Client: What chemical problem does this site on UvsY pose for a binder?

Consultant: It is a helical surface where aromatic and aliphatic side chains lie among polar and charged ones. A binder has to cover the greasy parts without stranding a charge away from water.

Client: The target sequence is MWKTDSRLDDDLHDNDSIAIPQLHMKYMEFHNTYSLMKRERELEMKRLVRDKWLYYKGKAPASVYKEMPFDYKLTAKDEISMFIEADEEIQKIQYKIDYIEQVLFFLDGVLRMINNRTYHIKNAIEWKRFQSGM

The starting design, a 71-residue minibinder, is MDDRRRRRRLRRLLIRILALIDKLTDDQLSEVVNKIIAAGMNGDGHDDVDDFFMDLVETIEAFLDDDDDDD

This is the structural model for those sequences.
Amino acid sequence: MWKTDSRLDDDLHDNDSIAIPQLHMKYMEFHNTYSLMKRERELEMKRLVRDKWLYYKGKAPASVYKEMPFDYKLTAKDEISMFIEADEEIQKIQYKIDYIEQVLFFLDGVLRMINNRTYHIKNAIEWKRFQSGM
Amino acid sequence: MDDRRRRRRLRRLLIRILALIDKLTDDQLSEVVNKIIAAGMNGDGHDDVDDFFMDLVETIEAFLDDDDDDD
């Protein structure tokens, strides 16, 4: 005697089918958070570059030069660019942006892998049903 | 400072980690991802990043050694 209702209950107890969509949403939320962090750091970089350009030209507020003296007034665009590229504060923000980009690359890989797990679990369940129904 | 070399090394480590995480359980994967997320919020210097990813590779390898014993 086959238990129709009990068999449906067994088929609905697949925790992996429920847990994987929740995990995918969790990692998509991390991806969104890091995308916003990247945008925030990029805007911070633009502002810092402008402030540093003024600083190396000698046009920053006097309080800035009191804290960080710079006795030269750079006038050539290429010269100012060289000082900005070597500036430690600029390099720290660029390093943070680079790291965030790698985390986003990693999260893209994780999301692809989770999709593959869903596919493999679905195929295994269908194979078991096929064997049982026969 | 050679940012291009640093980016390439980090990318290579992440590709290797991605190749290994397919064998992790969902709980182990969540631990790895949480560590990477936390490091991104606290990471400030290159030494922290390099040491962190080397420790992460060791953690993943330890997870896989435990799984191999079951198999």
């Amino acid at each position: 005697m086959w238990k129709t209702d009990s068999r449906l209950d067994d088929d609905l107890h697949d925790n992996d089918s429920i847990a994987i969509p929740q995990l995918h949403m969790k990692y998509m939320e991390f991806h969104n958070t890091y995308s916003l962090m990247k945008r925030e750091r990029e805007l911070e970089m633009k502002r810092l570059v402008r402030d540093k350009w003024l600083y190396y030209k000698g046009k920053a507020p006097a309080s800035v030069y009191k804290e960080m003296p710079f006795d030269y007034k750079l006038t050539a665009k290429d010269e100012i660019s060289m000082f900005i590229e070597a500036d430690e504060e600029i390099q720290k923000i660029q390093y943070k942006i680079d790291y965030i980009e790698q985390v986003l690359f990693f999260l893209d890989g994780v999301l692809r892998m989770i999709n593959n797990r869903t596919y493999h679990i679905k195929n295994a369940i269908e194979w078991k049903r096929f064997q049982s129904g026969m | 400072m050679d940012d291009r070399r640093r980016r390439r090394r980090l990318r290579r480590l992440l590709i290797r980690i991605l190749a290994l995480i397919d064998k992790l359980t969902d709980d182990q994967l969540s631990e790895v991802v949480n560590k990477i997320i936390a490091a991104g919020m606290n990471g400030d210097g290159h030494d922290d990043v390099d040491d962190f990813f080397m420790d992460l590779v060791e953690t993943i390898e330890a997870f896989l050694d435990d799984d191999d014993d079951d198999d």

How does it sit?

Consultant: Its first helix runs along target Q102, F105 and F106, its second along Y27, F30 and Y34, and its third meets Y95 and Y99. None of these binders has been made or tested; the structures and binding effects are all computed.

Client: Binder I37 packs against target F30, Y34 and L107, with a backbone hydrogen bond to Y34. Does I37K make the binder less effective?

Consultant: Yes, far less effective, by prediction. The mutant has no reliable pose, probably because lysine brings a charge into a hydrophobic patch.

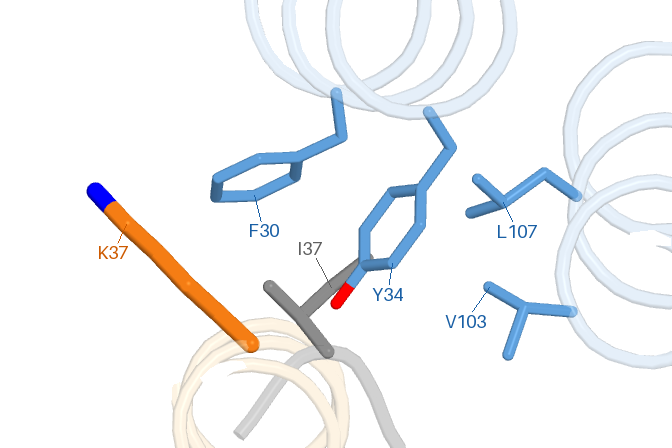
I37K beside target F30, Y34, V103 and L107, with the old side chain gray, the new one orange and target residues blue. In every panel, a dashed line is a polar contact in that particular model; the text follows the consensus of the predictions, so the two can differ.

Client: Binder T25, in a loop, only grazes target R117. True or false: T25Q would cost some binding.

Consultant: True, a loss is predicted. Glutamine also just grazes R117, while binder I36 loses its hold on target Y99 and V103. The local contacts don't explain this.

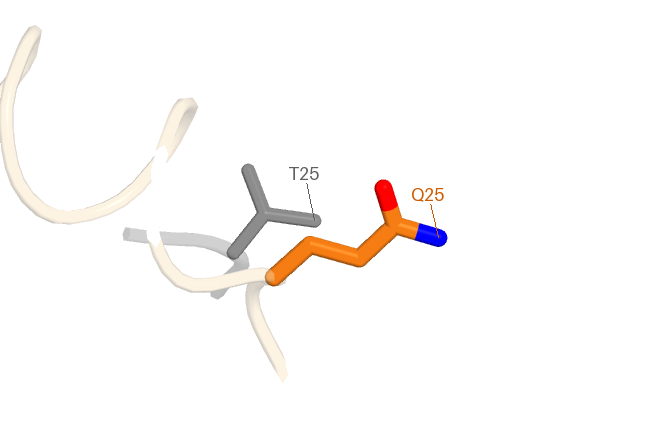
T25Q, with no target residue close enough to draw.

Client: Binder G45, another loop residue, has no steady target contact. Is the G45H mutant going to bind worse?

Consultant: No, it is predicted to bind better, and it becomes the running best. Histidine makes no steady contact here either, so the cause is unclear. Replacing a flexible glycine may steady the loop.

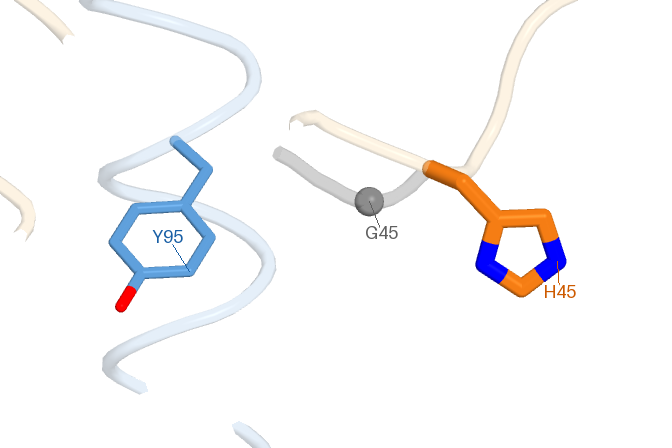
G45H near target Y95.

Client: Binder V32, in the second helix, has no lasting contact with the target. State how V32T alters the interaction.

Consultant: The modelled interaction is diminished, so valine stays. Threonine makes no lasting contact either. Its hydroxyl may suit the binder's own packing less well, but the interface offers no explanation.

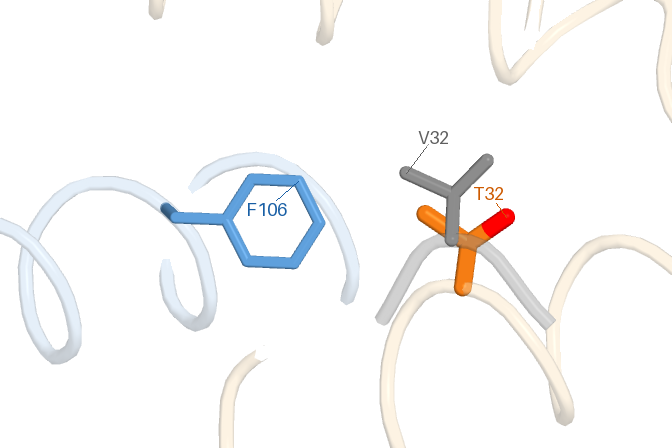
V32T near target F106.

Client: Binder L14 rests on target Q102 and F106. Does L14R render the binder less effective?

Consultant: Yes, the predicted drop is large. Arginine touches Q102 and F105 but leaves F106, and binder R7, L10 and R11 lose contacts with target D98 or Q102. A long, charged side chain seems to unsettle this stretch of helix.

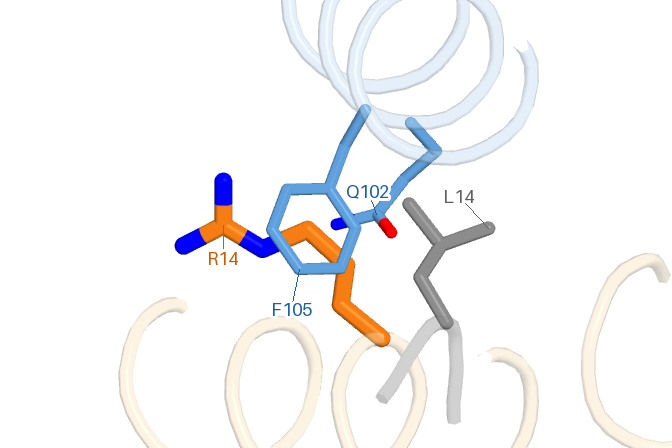
L14R by target Q102 and F105, with the old binder laid onto the new pose.

Client: Binder D3 just brushes target Y95. True or false: D3E would cost some binding.

Consultant: False; predicted binding is retained at about the same level, and D3 stays. Glutamate packs on Y95 but sits near the like charge of target D98, and binder L29 loses target Y27. These effects may cancel.

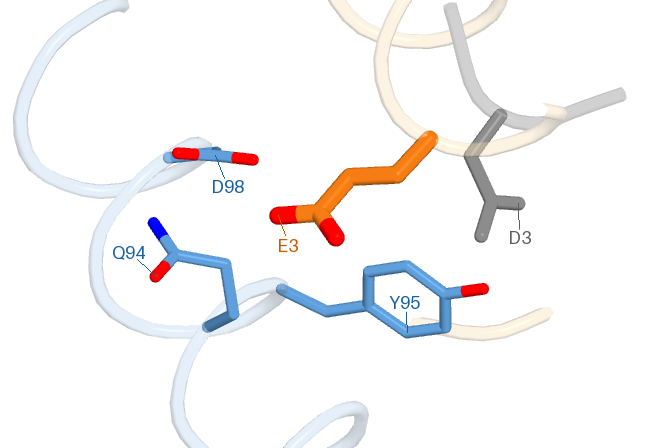
D3E near target Q94, Y95 and D98.

Client: Binder G40 lies in faint contact with target Y34 and Y99. Is the G40Q mutant going to bind worse?

Consultant: Yes, far worse in the prediction, with no dependable pose. The helix probably passes so close to these tyrosines that glutamine has no room.

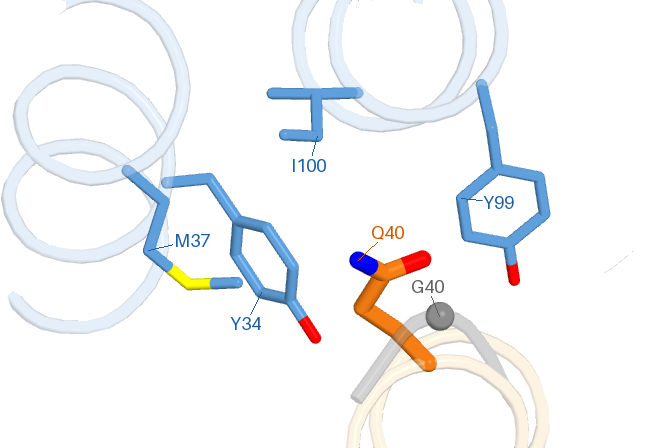
G40Q among target Y34, M37, Y99 and I100.

Client: Binder L29 packs against target Y27 and M113. State how L29E alters the interaction.

Consultant: The computed interaction is greatly diminished, and the binder's placement becomes uncertain. Burying a carboxylate against an aromatic ring and a methionine likely costs too much hydration.

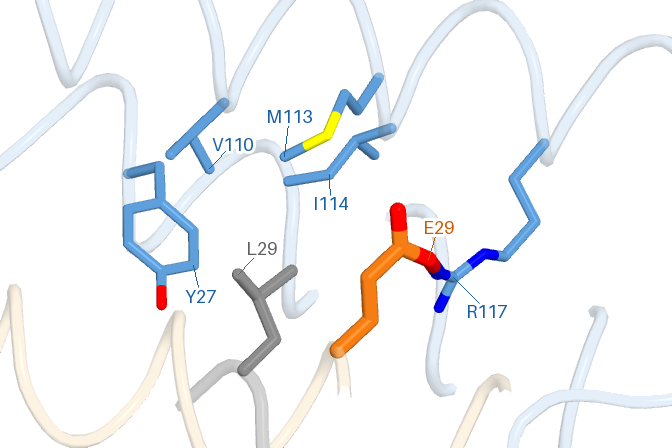
L29E by target Y27, V110, M113 and R117.

Client: Binder L18 lies against target F106 and G109. Does L18I make the binder less effective?

Consultant: Yes, less effective, as modelled. Isoleucine touches the same residues, so the contacts don't account for it. It branches nearer the backbone, which may suit the helix or the close approach to G109 less well.

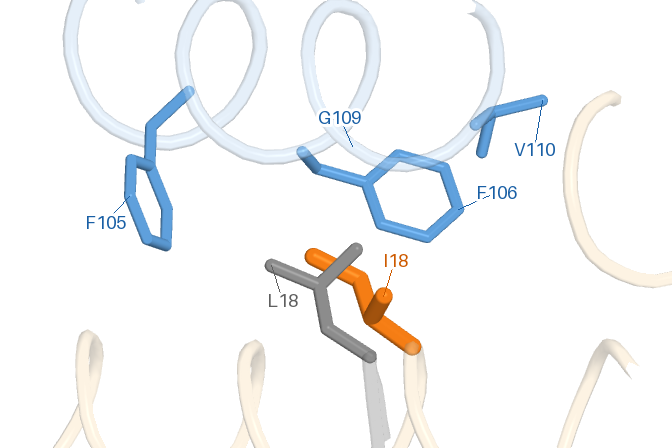
L18I by target F105, F106, G109 and V110.

Client: Take binder L18 again, on target F106 and G109. True or false: L18T would cost some binding.

Consultant: True, binding is expected to fall, so leucine stays. Threonine hardly reaches F106, and binder R11 and I15 come off target F105. It shares isoleucine's branching and is also smaller and polar, so leucine's shape probably matters.

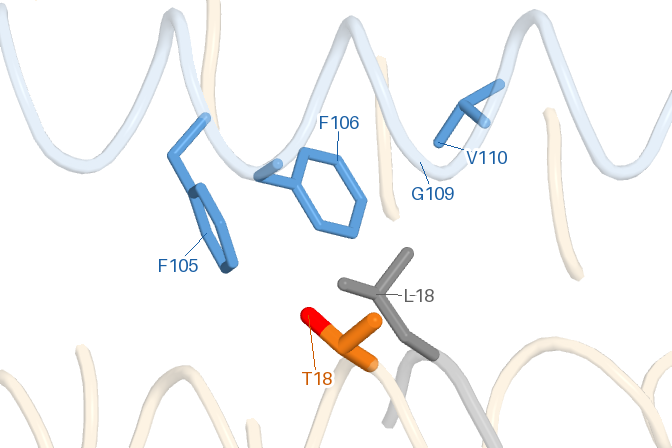
L18T by target F105, F106, G109 and V110.

Client: Binder D26 touches target L23 and forms a salt bridge with R117. Is the D26L mutant going to bind worse?

Consultant: No, about equally by prediction, and it is not adopted. Leucine packs on target D16, I20, L23 and R117, while binder L29 loses target Y27. The new packing may offset the missing salt bridge.

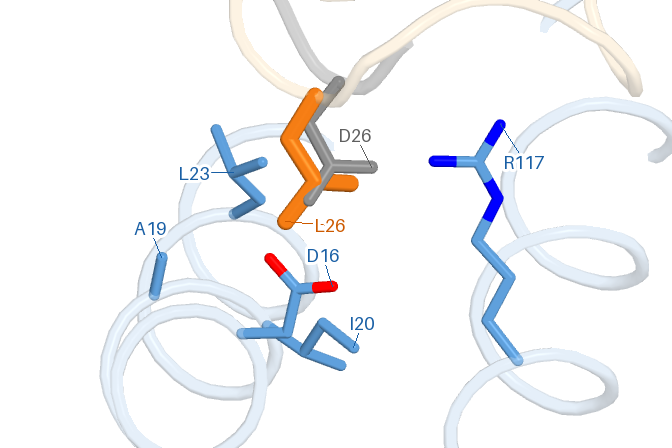
D26L among target D16, I20, L23 and R117.

Client: Binder L10 packs against target Y99 and Q102. State how L10A alters the interaction.

Consultant: The predicted interaction is greatly enhanced, and this mutant, which keeps H45, becomes the running best. Alanine has no steady target contact, and binder R7 stops packing on target D98. However, binder A39 now meets target Y99, and binder M41 meets target M37. Removing bulk may let the second helix settle closer.

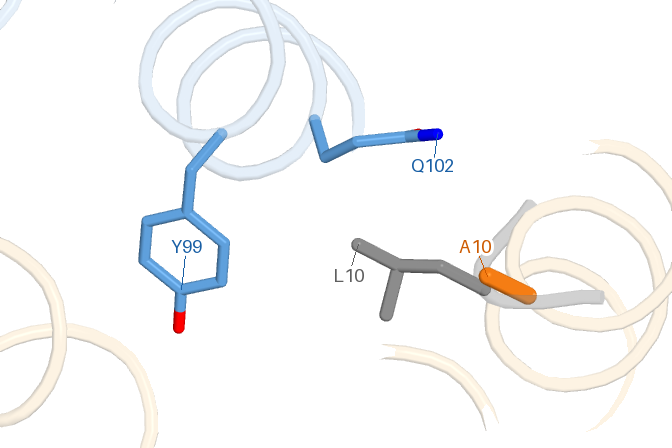
L10A by target Y99 and Q102.

Client: In this running best, binder L14 contacts target Q102, F105 and F106. Does L14R render it less effective?

Consultant: Yes, far less effective again in the prediction, this time without a trustworthy pose. In both backgrounds, this spot beside the phenylalanines appears to need a nonpolar side chain.

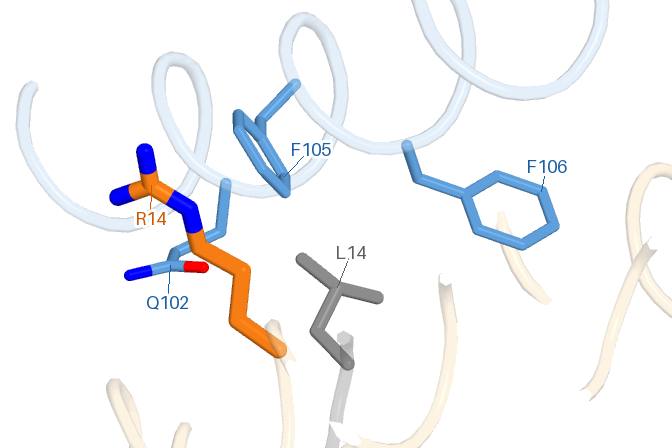
L14R by target Q102, F105 and F106.

Client: Binder D26 still has its salt bridge to target R117. True or false: D26H would cost some binding.

Consultant: False; modelled binding holds about level, and D26 stays. Histidine packs on target L23, binder D22 gains a backbone hydrogen bond to R117, and binder R7 packs on target D98 again. As with leucine, the salt bridge looks replaceable.

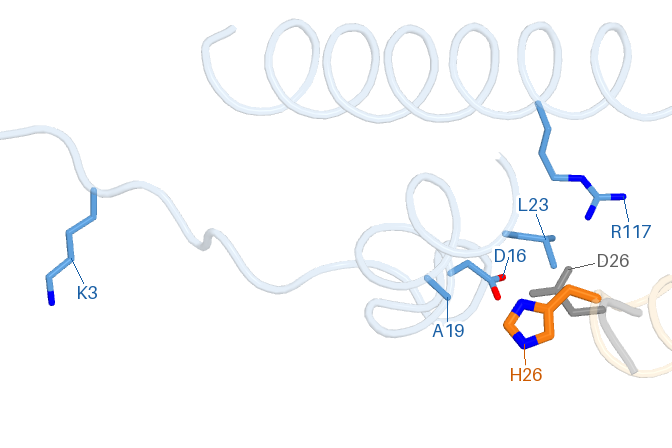
D26H near target D16, A19, L23 and R117.

Client: Binder V49, in the third helix, rests on target Y99. Is the V49F mutant going to bind worse?

Consultant: No, it is expected to bind about equally, so valine is kept. Phenylalanine spreads over target Y95, D98, Y99 and Q102, with a backbone hydrogen bond to Y95. There seems to be room for a ring, but wider contact brings no clear gain.

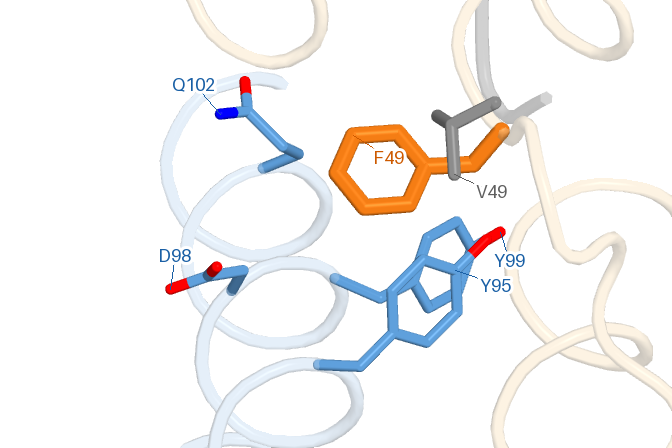
V49F by target Y95, D98, Y99 and Q102.

Client: Starting again from binder V49 on target Y99, state how V49K alters the interaction.

Consultant: The computed interaction is sharply diminished. Lysine still touches Y99, but binder I36, I37 and A39 lose contacts with target V103, Y34 and Y99 respectively, although binder I21 and L29 gain some packing. Since phenylalanine is tolerated, charge is a likelier cause than size.

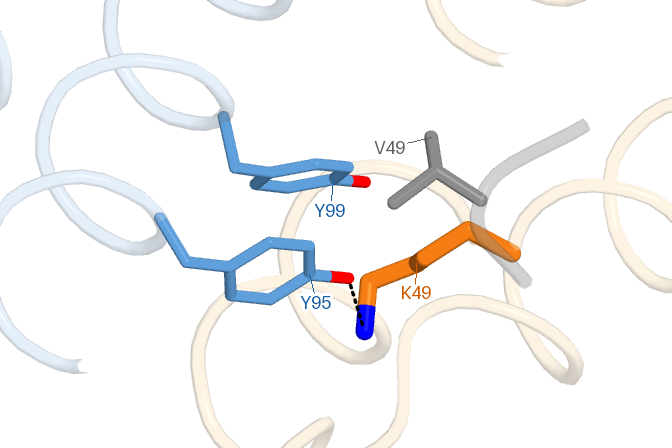
V49K by target Y95 and Y99.

Client: Binder I37 still packs on target F30, Y34 and L107. Does I37L make the binder less effective?

Consultant: Yes, predicted binding is weaker. Leucine keeps F30, Y34 and the backbone hydrogen bond but misses L107. Binder I36 loses target V103, and binder M41 loses target Y34 and M37, though binder L29 gains target V110. Taken with the lysine mutant, this suggests that both hydrophobicity and shape count.

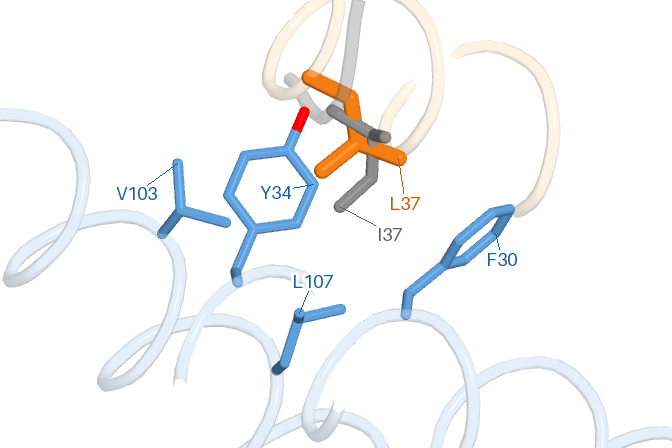
I37L beside target F30, Y34, V103 and L107.

Client: Binder D3 now forms a hydrogen bond with target Y95. True or false: D3E would cost some binding here.

Consultant: False; binding is predicted to stay much the same, and the substitution is not kept. Glutamate trades the hydrogen bond for packing on Y95, so either acid seems adequate at this edge.

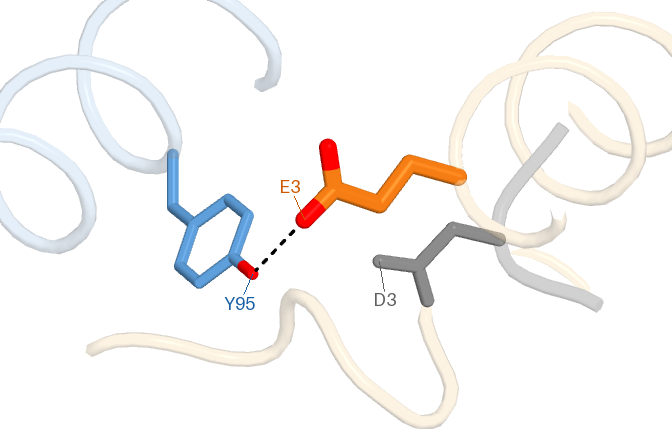
D3E near target Y95.

Client: Binder I36 packs on target V103 and F106, with a backbone hydrogen bond to Y99. Is the I36T mutant going to bind worse?

Consultant: Yes, far worse by prediction, and no convincing pose remains. Threonine keeps the branching but is shorter and polar, so it probably covers V103 and F106 poorly.

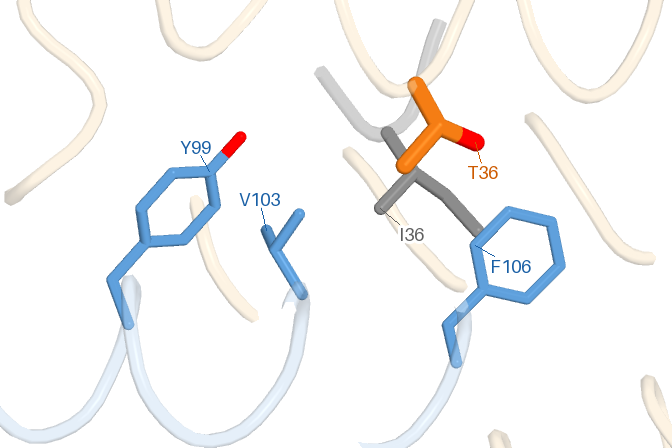
I36T by target Y99, V103 and F106.

Client: Which design is best overall?

Consultant: The one carrying G45H and L10A, which is predicted to bind far better than the start, with a confidently modelled interface. In this complex, binder H45 does pack on target K96 and Y99.

Its sequence is MDDRRRRRRARRLLIRILALIDKLTDDQLSEVVNKIIAAGMNGDHHDDVDDFFMDLVETIEAFLDDDDDDD

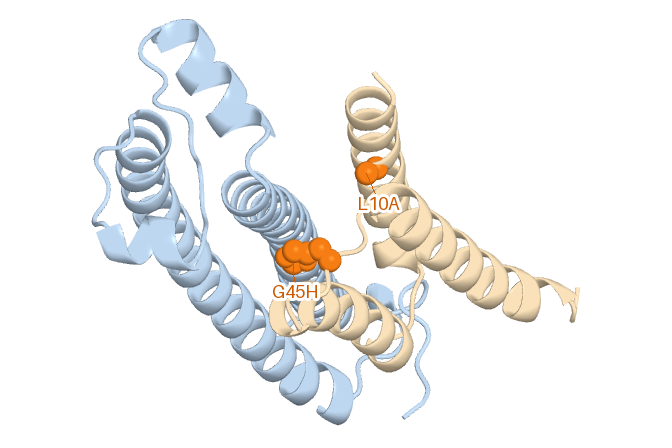
The final complex, with the target pale blue, the binder pale orange and the side chains that differ from the start as orange spheres.

Client: So what does this target want from a binder?

Consultant: The predictions favor a well-fitted hydrophobic face. On the binder, that means L14 and L18 over target F105 and F106, L29 against Y27, I36 on V103 and F106, and I37 among F30, Y34 and L107. Binder position 49 takes valine or phenylalanine against target Y99. Binder V33 and M41 also pack on the target, and binder R7, R11 and S30 add polar contacts, though no mutant probes them.

The predictions also favor small residues at binder positions 10 and 40, histidine over glycine at 45, and keeping T25 and V32. Positions 3 and 26 are more forgiving. They argue against charges at 14, 29, 37 and 49, threonine at 18 or 36, and even exchanging leucine and isoleucine at 18 or 37.